Biochemist: The target is the head-to-tail stopper from unclassified Caudoviricetes, possibly just one domain of it.

Target: MQRNDLEADVVGAALNGDKILVLADTRDVVRPIFETIADAFQGDDGKVMDGVTIRRQNGRERIELRNGSRITFGTVRRPDSLRGLIADRVYTPDGTKVEVLRILEAVTITSPTAATLLYGIRVEA

Starting minibinder: MKEANKKLVEEALKNMSKSEIASLFRRPLEAIKEGKELSPEEKKIFLRFLFRSSGVKAEKELDELVEDFDEVMKMGEEFLKEN

A model of the two together, with the target as the first chain:
Amino acid sequence: MQRNDLEADVVGAALNGDKILVLADTRDVVRPIFETIADAFQGDDGKVMDGVTIRRQNGRERIELRNGSRITFGTVRRPDSLRGLIADRVYTPDGTKVEVLRILEAVTITSPTAATLLYGIRVEA
Amino acid sequence: MKEANKKLVEEALKNMSKSEIASLFRRPLEAIKEGKELSPEEKKIFLRFLFRSSGVKAEKELDELVEDFDEVMKMGEEFLKEN
């Protein structure tokens, strides 16, 4: 998928109750993605909506919903940090190395509907 | 639904690309067709993302639009069919 569709797809999946892992190549890429998605869970006054928890700690960003959904954010540069995670949907960049993709297979192995989705870099118009 | 609120939804859909609309609506549409119900809070998250992603100001109208959520979903589905 194109990167500009990623944030919409993640929000839609979270509302379905999915456990979601969003990966990027670097912190500079994943942090803005986290901030855009997290914005949907806050009002204009900055207050987080009822039933939502947002963790903004750098390197440990996470959004949790009362419906059981969890959105975890990370990078492909620390593959060991991915071991032991469980997700129904994983978003990872095009060109993610086979070593990482094998770890993501393990991350998704317990989910009957699991998918690993590759996303590209958005081309600015 | 109020005509003014319908126009806000129409403006939001018009301001988004077809692929963004499809990405946002697809899974919630599937869930509803499978008989799942979104909570008022979940509906509000969906609507807030829709309006913020499209640049349409509609925060005051969110509670009314939650009550008309099925019509909003139908509008998005029809928009994808026509475009």
């Amino acid at each position: 998928m194109q990167r500009n569709d990623l944030e919409a797809d993640v929000v839609g999946a979270a509302l379905n109750g999915d456990k979601i892992l969003v990966l990027a190549d670097t912190r500079d890429v994943v942090r803005p993605i986290f901030e855009t998605i997290a914005d949907a869970f806050q009002g204009d006054d900055g207050k987080v909506m009822d039933g939502v928890t947002i963790r903004r700690q750098n390197g440990r960003e996470r959004i949790e919903l009362r419906n059981g959904s969890r959105i975890t954010f990370g990078t492909v540069r620390r593959p060991d940090s991915l071991r032991g995670l469980i997700a129904d949907r994983v978003y990872t960049p095009d060109g993610t190395k086979v070593e990482v993709l094998r770890i993501l297979e393990a991350v998704t192995i317990t989910s009957p509907t699991a998918a690993t989705l590759l996303y590209g870099i958005r081309v600015e118009a | 639904m109020k005509e003014a609120n319908k126009k806000l939804v129409e403006e939001a859909l018009k301001n988004m690309s077809k692929s963004e609309i499809a990405s946002l609506f697809r899974r919630p549409l599937e869930a509803i067709k499978e008989g799942k119900e979104l909570s008022p809070e979940e509906k509000k998250i969906f609507l807030r993302f829709l309006f913020r992603s499209s640049g349409v100001k509609a925060e005051k109208e969110l509670d009314e639009l939650v009550e008309d959520f099925d019509e909003v979903m139908k509008m998005g589905e029809e928009f994808l069919k026509e475009n």

Structural biologist: All structures and changes in binding here are computed predictions, not laboratory measurements.

Biochemist: What does Arg52→Lys do, in the binder's third helix?

Structural biologist: The calculation has no real preference. Lysine keeps arginine's hydrogen bonds to the backbone of target Asp39 and Gln42 and its salt bridge with Asp39, but loses the bridge with Asp44. Either positive side chain seems to suit this acidic patch. The starting design remains the reference, our best so far.

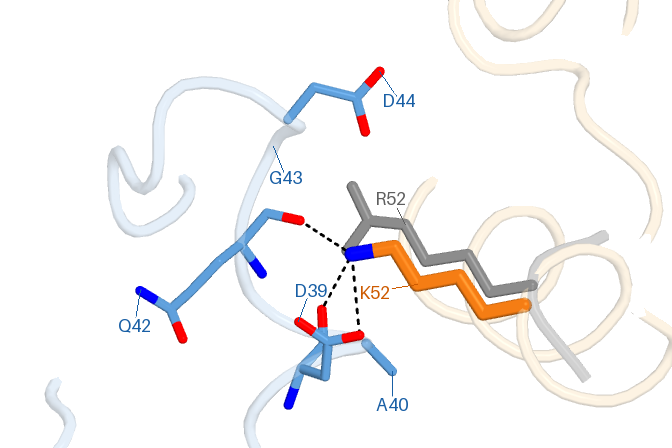
Arg52→Lys near target Asp39, Gln42 and Asp44, with the old side chain gray, the new one orange and target residues blue. These views use one predicted model apiece and draw its polar contacts as dashes; the discussion ignores those that don't recur across predictions.

Biochemist: And Leu24→Phe, in the second helix?

Structural biologist: It is strongly disfavored. Leucine rests against target Val11, while the phenylalanine variant has no reliably predicted placement. The ring may not fit there. Leucine stays.

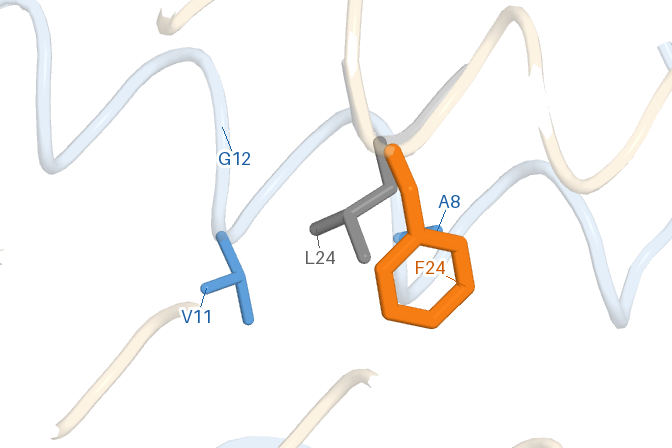
Leu24→Phe beside target Ala8, Val11 and Gly12.

Biochemist: How about Glu20→Trp, a turn earlier?

Structural biologist: The calculation favors it, making this the new reference. Glutamate offers only a backbone hydrogen bond to target Asp5. Tryptophan keeps that, lies against Asn4 and Ala8, and hydrogen-bonds to Asn4's backbone. Covering the target's helix with a broad ring probably helps.

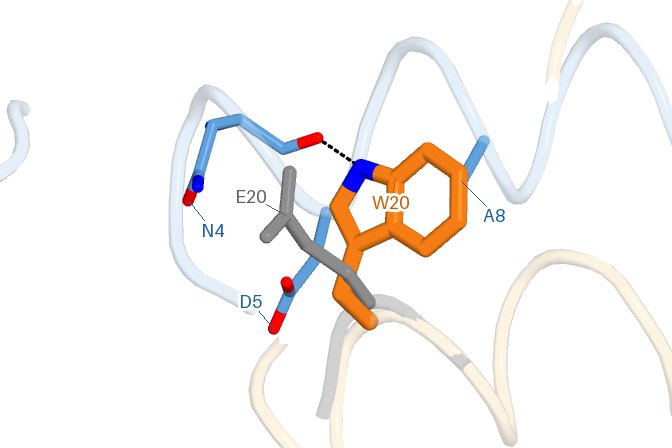
Glu20→Trp with target Asn4, Asp5 and Ala8.

Biochemist: What comes of Ser23→Met?

Structural biologist: The prediction hardly moves, so serine stays. It already touches target Ala8 and Asp9, and methionine extends that to Asp5. Elsewhere, binder Arg48 gains contact with target Ala40 while binder Pro28 loses target Gly12, so the changes may cancel.

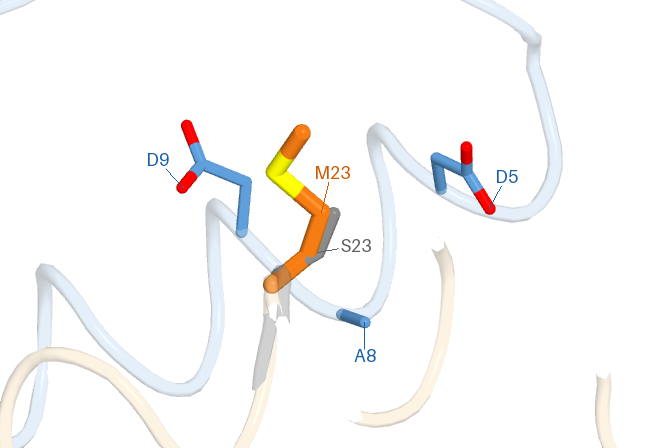
Ser23→Met with target Asp5, Ala8 and Asp9.

Biochemist: Suppose the next step is Leu24→Ile.

Structural biologist: That is heavily disfavored, and we keep leucine. Isoleucine loses target Val11 and only grazes Ala8. Binder Ser19 and Trp20 also lose their hydrogen bonds to the target, although others form elsewhere. Branching nearer the backbone may alter how the helix sits.

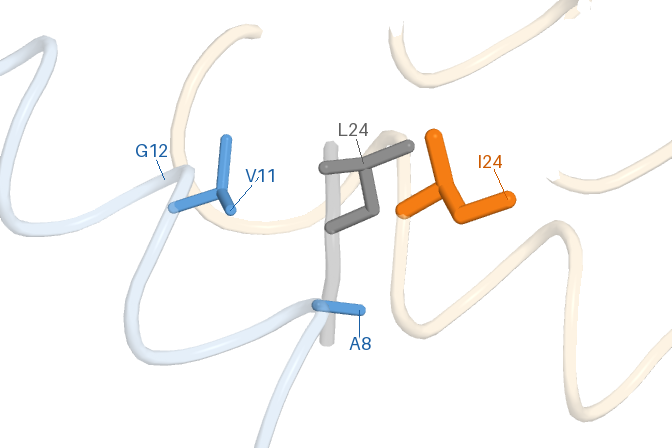
Leu24→Ile near target Ala8, Val11 and Gly12.

Biochemist: What about Arg27→Trp, on the same helix?

Structural biologist: The calculation disfavors it by a wide margin. Both residues touch target Gly12 and Ala13, and tryptophan removes a close approach of like charges with target Arg89. But the salt bridge to target Asp9 gives way to a hydrogen bond. The lost charge pairing or the ring's bulk could be responsible. Arginine stays.

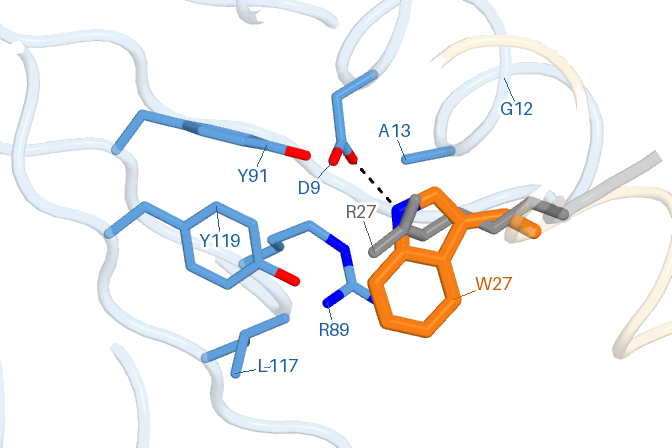
Arg27→Trp among target Asp9, Gly12, Ala13 and Arg89.

Biochemist: How does Leu24→Met fare?

Structural biologist: It too is strongly disfavored and is dropped. Methionine meets target Ala8 in place of Val11. With three hydrophobic replacements all scoring poorly, I infer that leucine's particular shape matters here.

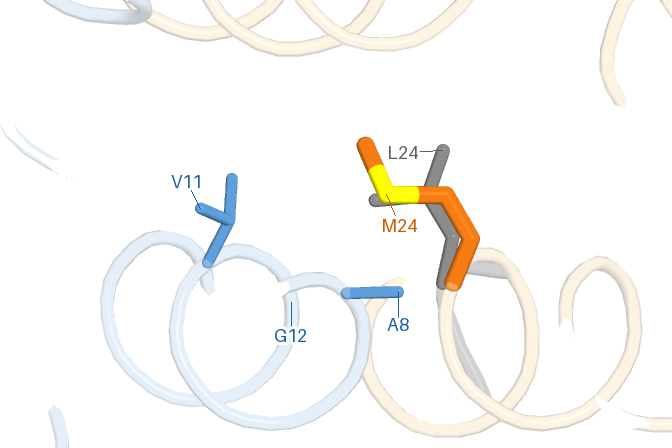
Leu24→Met against target Ala8, Val11 and Gly12.

Biochemist: And Ile45→Lys, in the third helix?

Structural biologist: The calculation is sharply against it, so isoleucine stays. It nestles among target Leu15, Phe41 and Met49, whereas the lysine variant yields no trustworthy arrangement. Burying a charge among those nonpolar groups is probably costly.

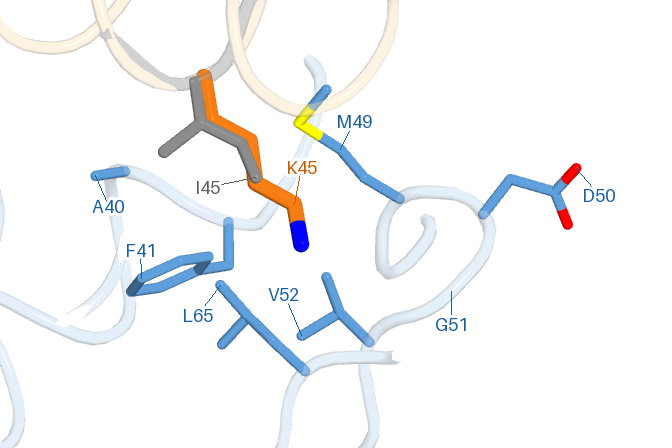
Ile45→Lys laid onto the earlier design's pose, near target Phe41, Met49, Val52 and Leu65.

Biochemist: What if Ile32→Leu, in the second helix, comes together with Arg52→Lys?

Structural biologist: The pair is favored and becomes the reference. Neither residue at 32 makes lasting contact with the target. Lys52 keeps the hydrogen bonds to the target's backbone and pairs with Asp39 instead of Asp44, while binder Trp20 loses target Asn4. These contacts don't explain the gain. Lysine alone was neutral before Trp20 arrived, and Leu32 is untested alone, so neither can take the credit.

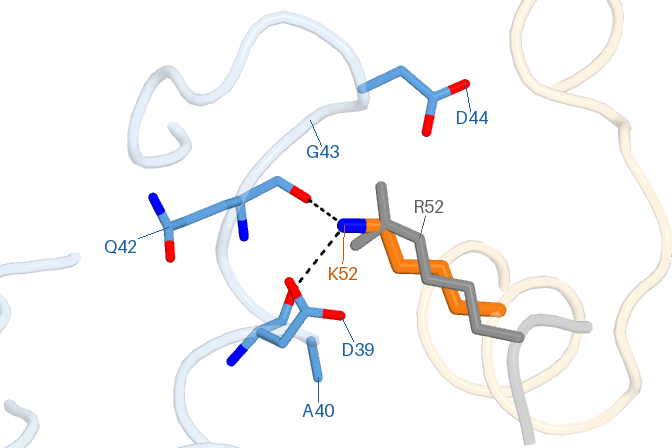
Arg52→Lys with target Asp39, Gln42 and Asp44.

Biochemist: What happens with Trp20→Arg?

Structural biologist: It is disfavored by a lot, and tryptophan is retained. Arginine keeps the backbone hydrogen bond to target Asp5 and touches Asn4, but gives up Ala8. Glutamate also lacks that contact, which suggests that covering Ala8 is worth more than either charge.

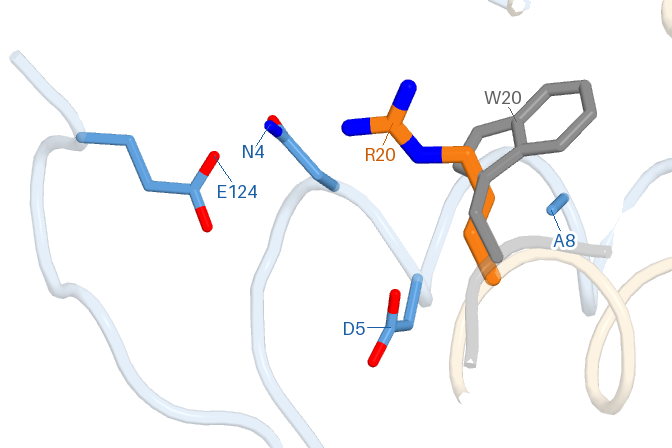
Trp20→Arg near target Asn4, Asp5 and Ala8.

Biochemist: Take Glu41→Trp, early in the third helix.

Structural biologist: The calculation rates it about level, so the reference stands. Glutamate only brushes target Met49, Asp50 and Arg66. Tryptophan hydrogen-bonds to Asp50's backbone and spreads over Gly51, Val52, Leu65, Arg66 and Asn67. Extra contact evidently need not improve a prediction.

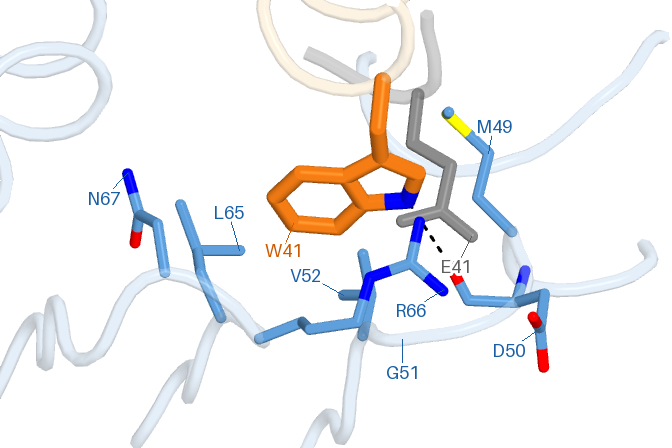
Glu41→Trp with target Asp50, Gly51, Val52, Leu65, Arg66 and Asn67.

Biochemist: And Glu41→Tyr combined with Arg26→His, in the second helix?

Structural biologist: Together they are neither favored nor disfavored, and neither is kept. Tyrosine lies against target Gly51 and Arg66 and hydrogen-bonds to their backbones. Histidine loses arginine's salt bridge to target Asp9, but also its like-charge encounter with Arg89. The effects could offset each other, or both be small.

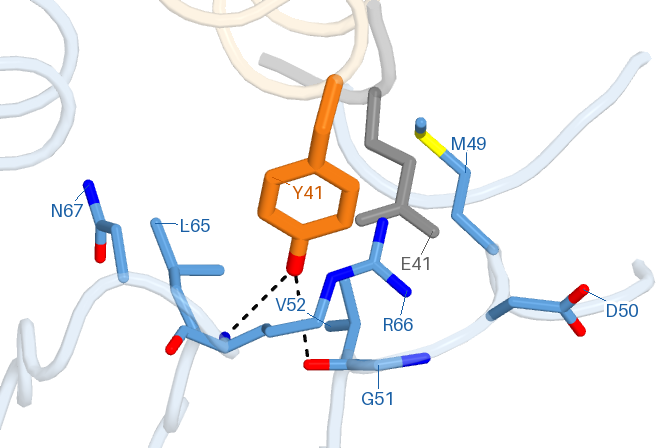
Glu41→Tyr near target Gly51 and Arg66.

Biochemist: What does Leu38→Tyr do, in the loop between those helices?

Structural biologist: This mutation is favored by the calculation and joins the reference. Leucine only skims target Leu15, while tyrosine settles against it and hydrogen-bonds to Asn16. A ring with a polar tip plausibly suits these nonpolar and polar neighbors. Binder Trp20 also regains target Asn4, though binder Lys52 loses its bonds to target Asp39.

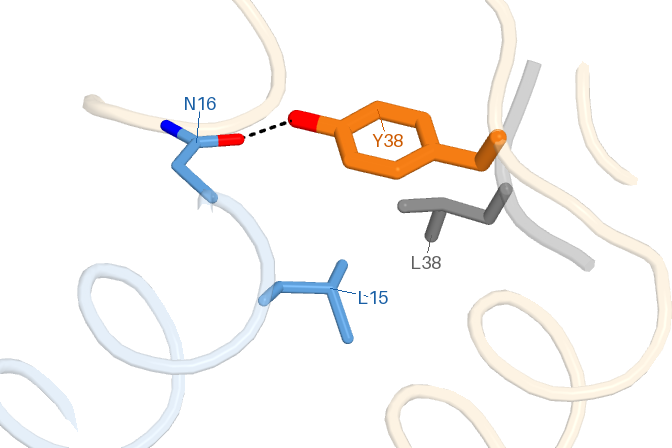
Leu38→Tyr beside target Leu15 and Asn16.

Biochemist: How about Glu42→Arg, in the third helix?

Structural biologist: It is disfavored, so glutamate stays. Both touch target Leu15 and hydrogen-bond to Asn67, and arginine adds bonds to Ser69 and Leu15's backbone. However, binder Pro28, Glu41 and Ile45 lose contacts with target Leu15, Arg66 and Val52, respectively. Those losses may outweigh the additions.

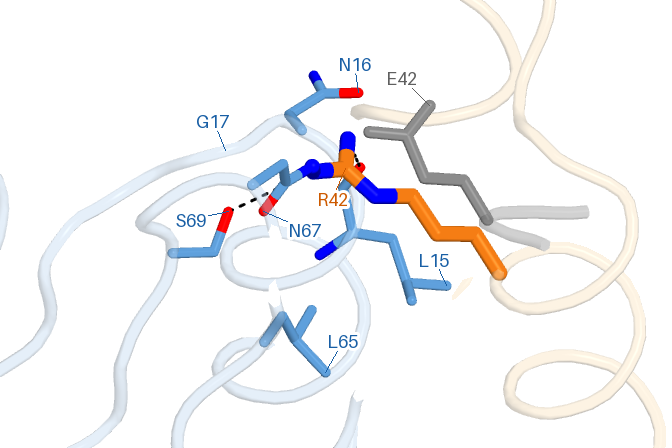
Glu42→Arg with target Leu15, Asn67 and Ser69.

Biochemist: And Tyr38→Glu?

Structural biologist: The calculation strongly disfavors it, and tyrosine is kept. Glutamate scarcely reaches target Leu15 and loses the bond to Asn16, while binder Pro28 also comes away from Leu15. A shorter, charged side chain seems a poor cover for that leucine.

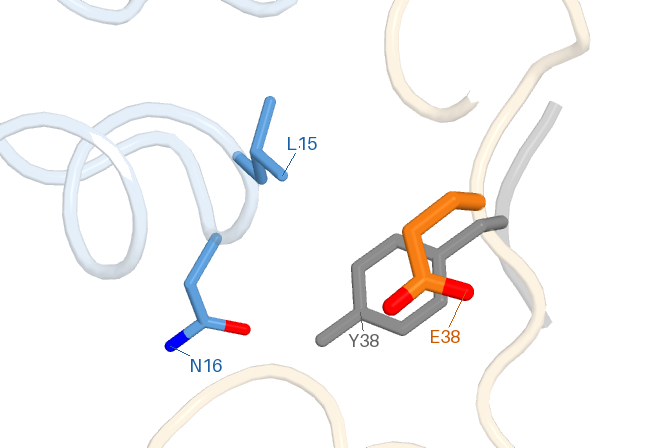
Tyr38→Glu near target Leu15 and Asn16.

Biochemist: What about Arg48→His, in the third helix?

Structural biologist: The result is essentially unchanged, so arginine stays. Histidine keeps the contact with target Met49, adds Phe41 and Gln42, and hydrogen-bonds to Ala40's backbone. Meanwhile binder Glu59 comes close to target Asp44, and that repulsion might offset the gains.

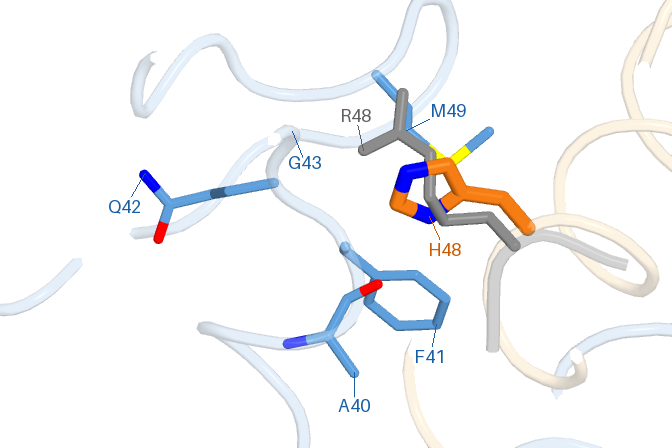
Arg48→His with target Ala40, Phe41, Gln42 and Met49.

Biochemist: Which design comes out best overall?

Structural biologist: The one carrying Glu20→Trp, Ile32→Leu, Leu38→Tyr and Arg52→Lys. The calculation strongly favors it over the start and is confident in its interface.

Final minibinder: MKEANKKLVEEALKNMSKSWIASLFRRPLEALKEGKEYSPEEKKIFLRFLFKSSGVKAEKELDELVEDFDEVMKMGEEFLKEN

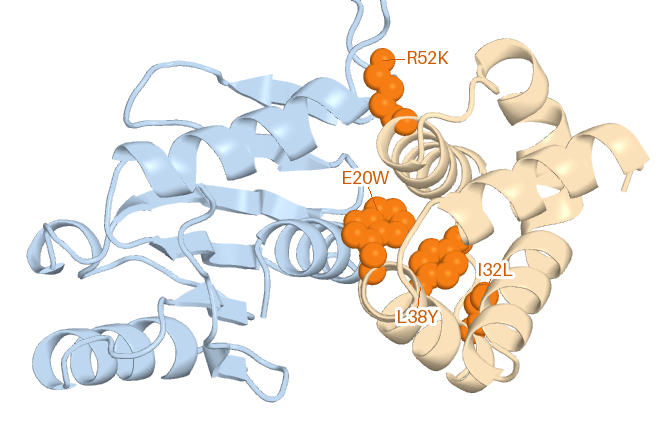
The final complex, with the target pale blue, the binder pale orange and side chains that differ from the start as orange spheres.

Biochemist: So what does this target want from a binder?

Structural biologist: The predictions favor close nonpolar cover for the target's helix at Ala8, Val11 and Leu15, and for nearby Phe41 and Met49. On the binder, that means leucine specifically at 24 and a hydrophobic residue like isoleucine at 45, alongside Pro28, Phe46 and Phe49, which are never varied. Aromatic rings pay at two places: tryptophan at 20 over target Ala8, and tyrosine at 38 reaching target Leu15 and Asn16.

Among the binder's charged residues, the predictions favor keeping Arg27 opposite target Asp9 and Glu42 beside target Asn67. Either lysine or arginine serves at 52, near target Asp39 and Asp44. Binder positions 23, 41 and 48 tolerate the changes tried, but their added contacts bring no predicted gain. The mutations to avoid are those that reshape Leu24, put tryptophan at 27 or arginine at 42, or place a charge at 20, 38 or 45.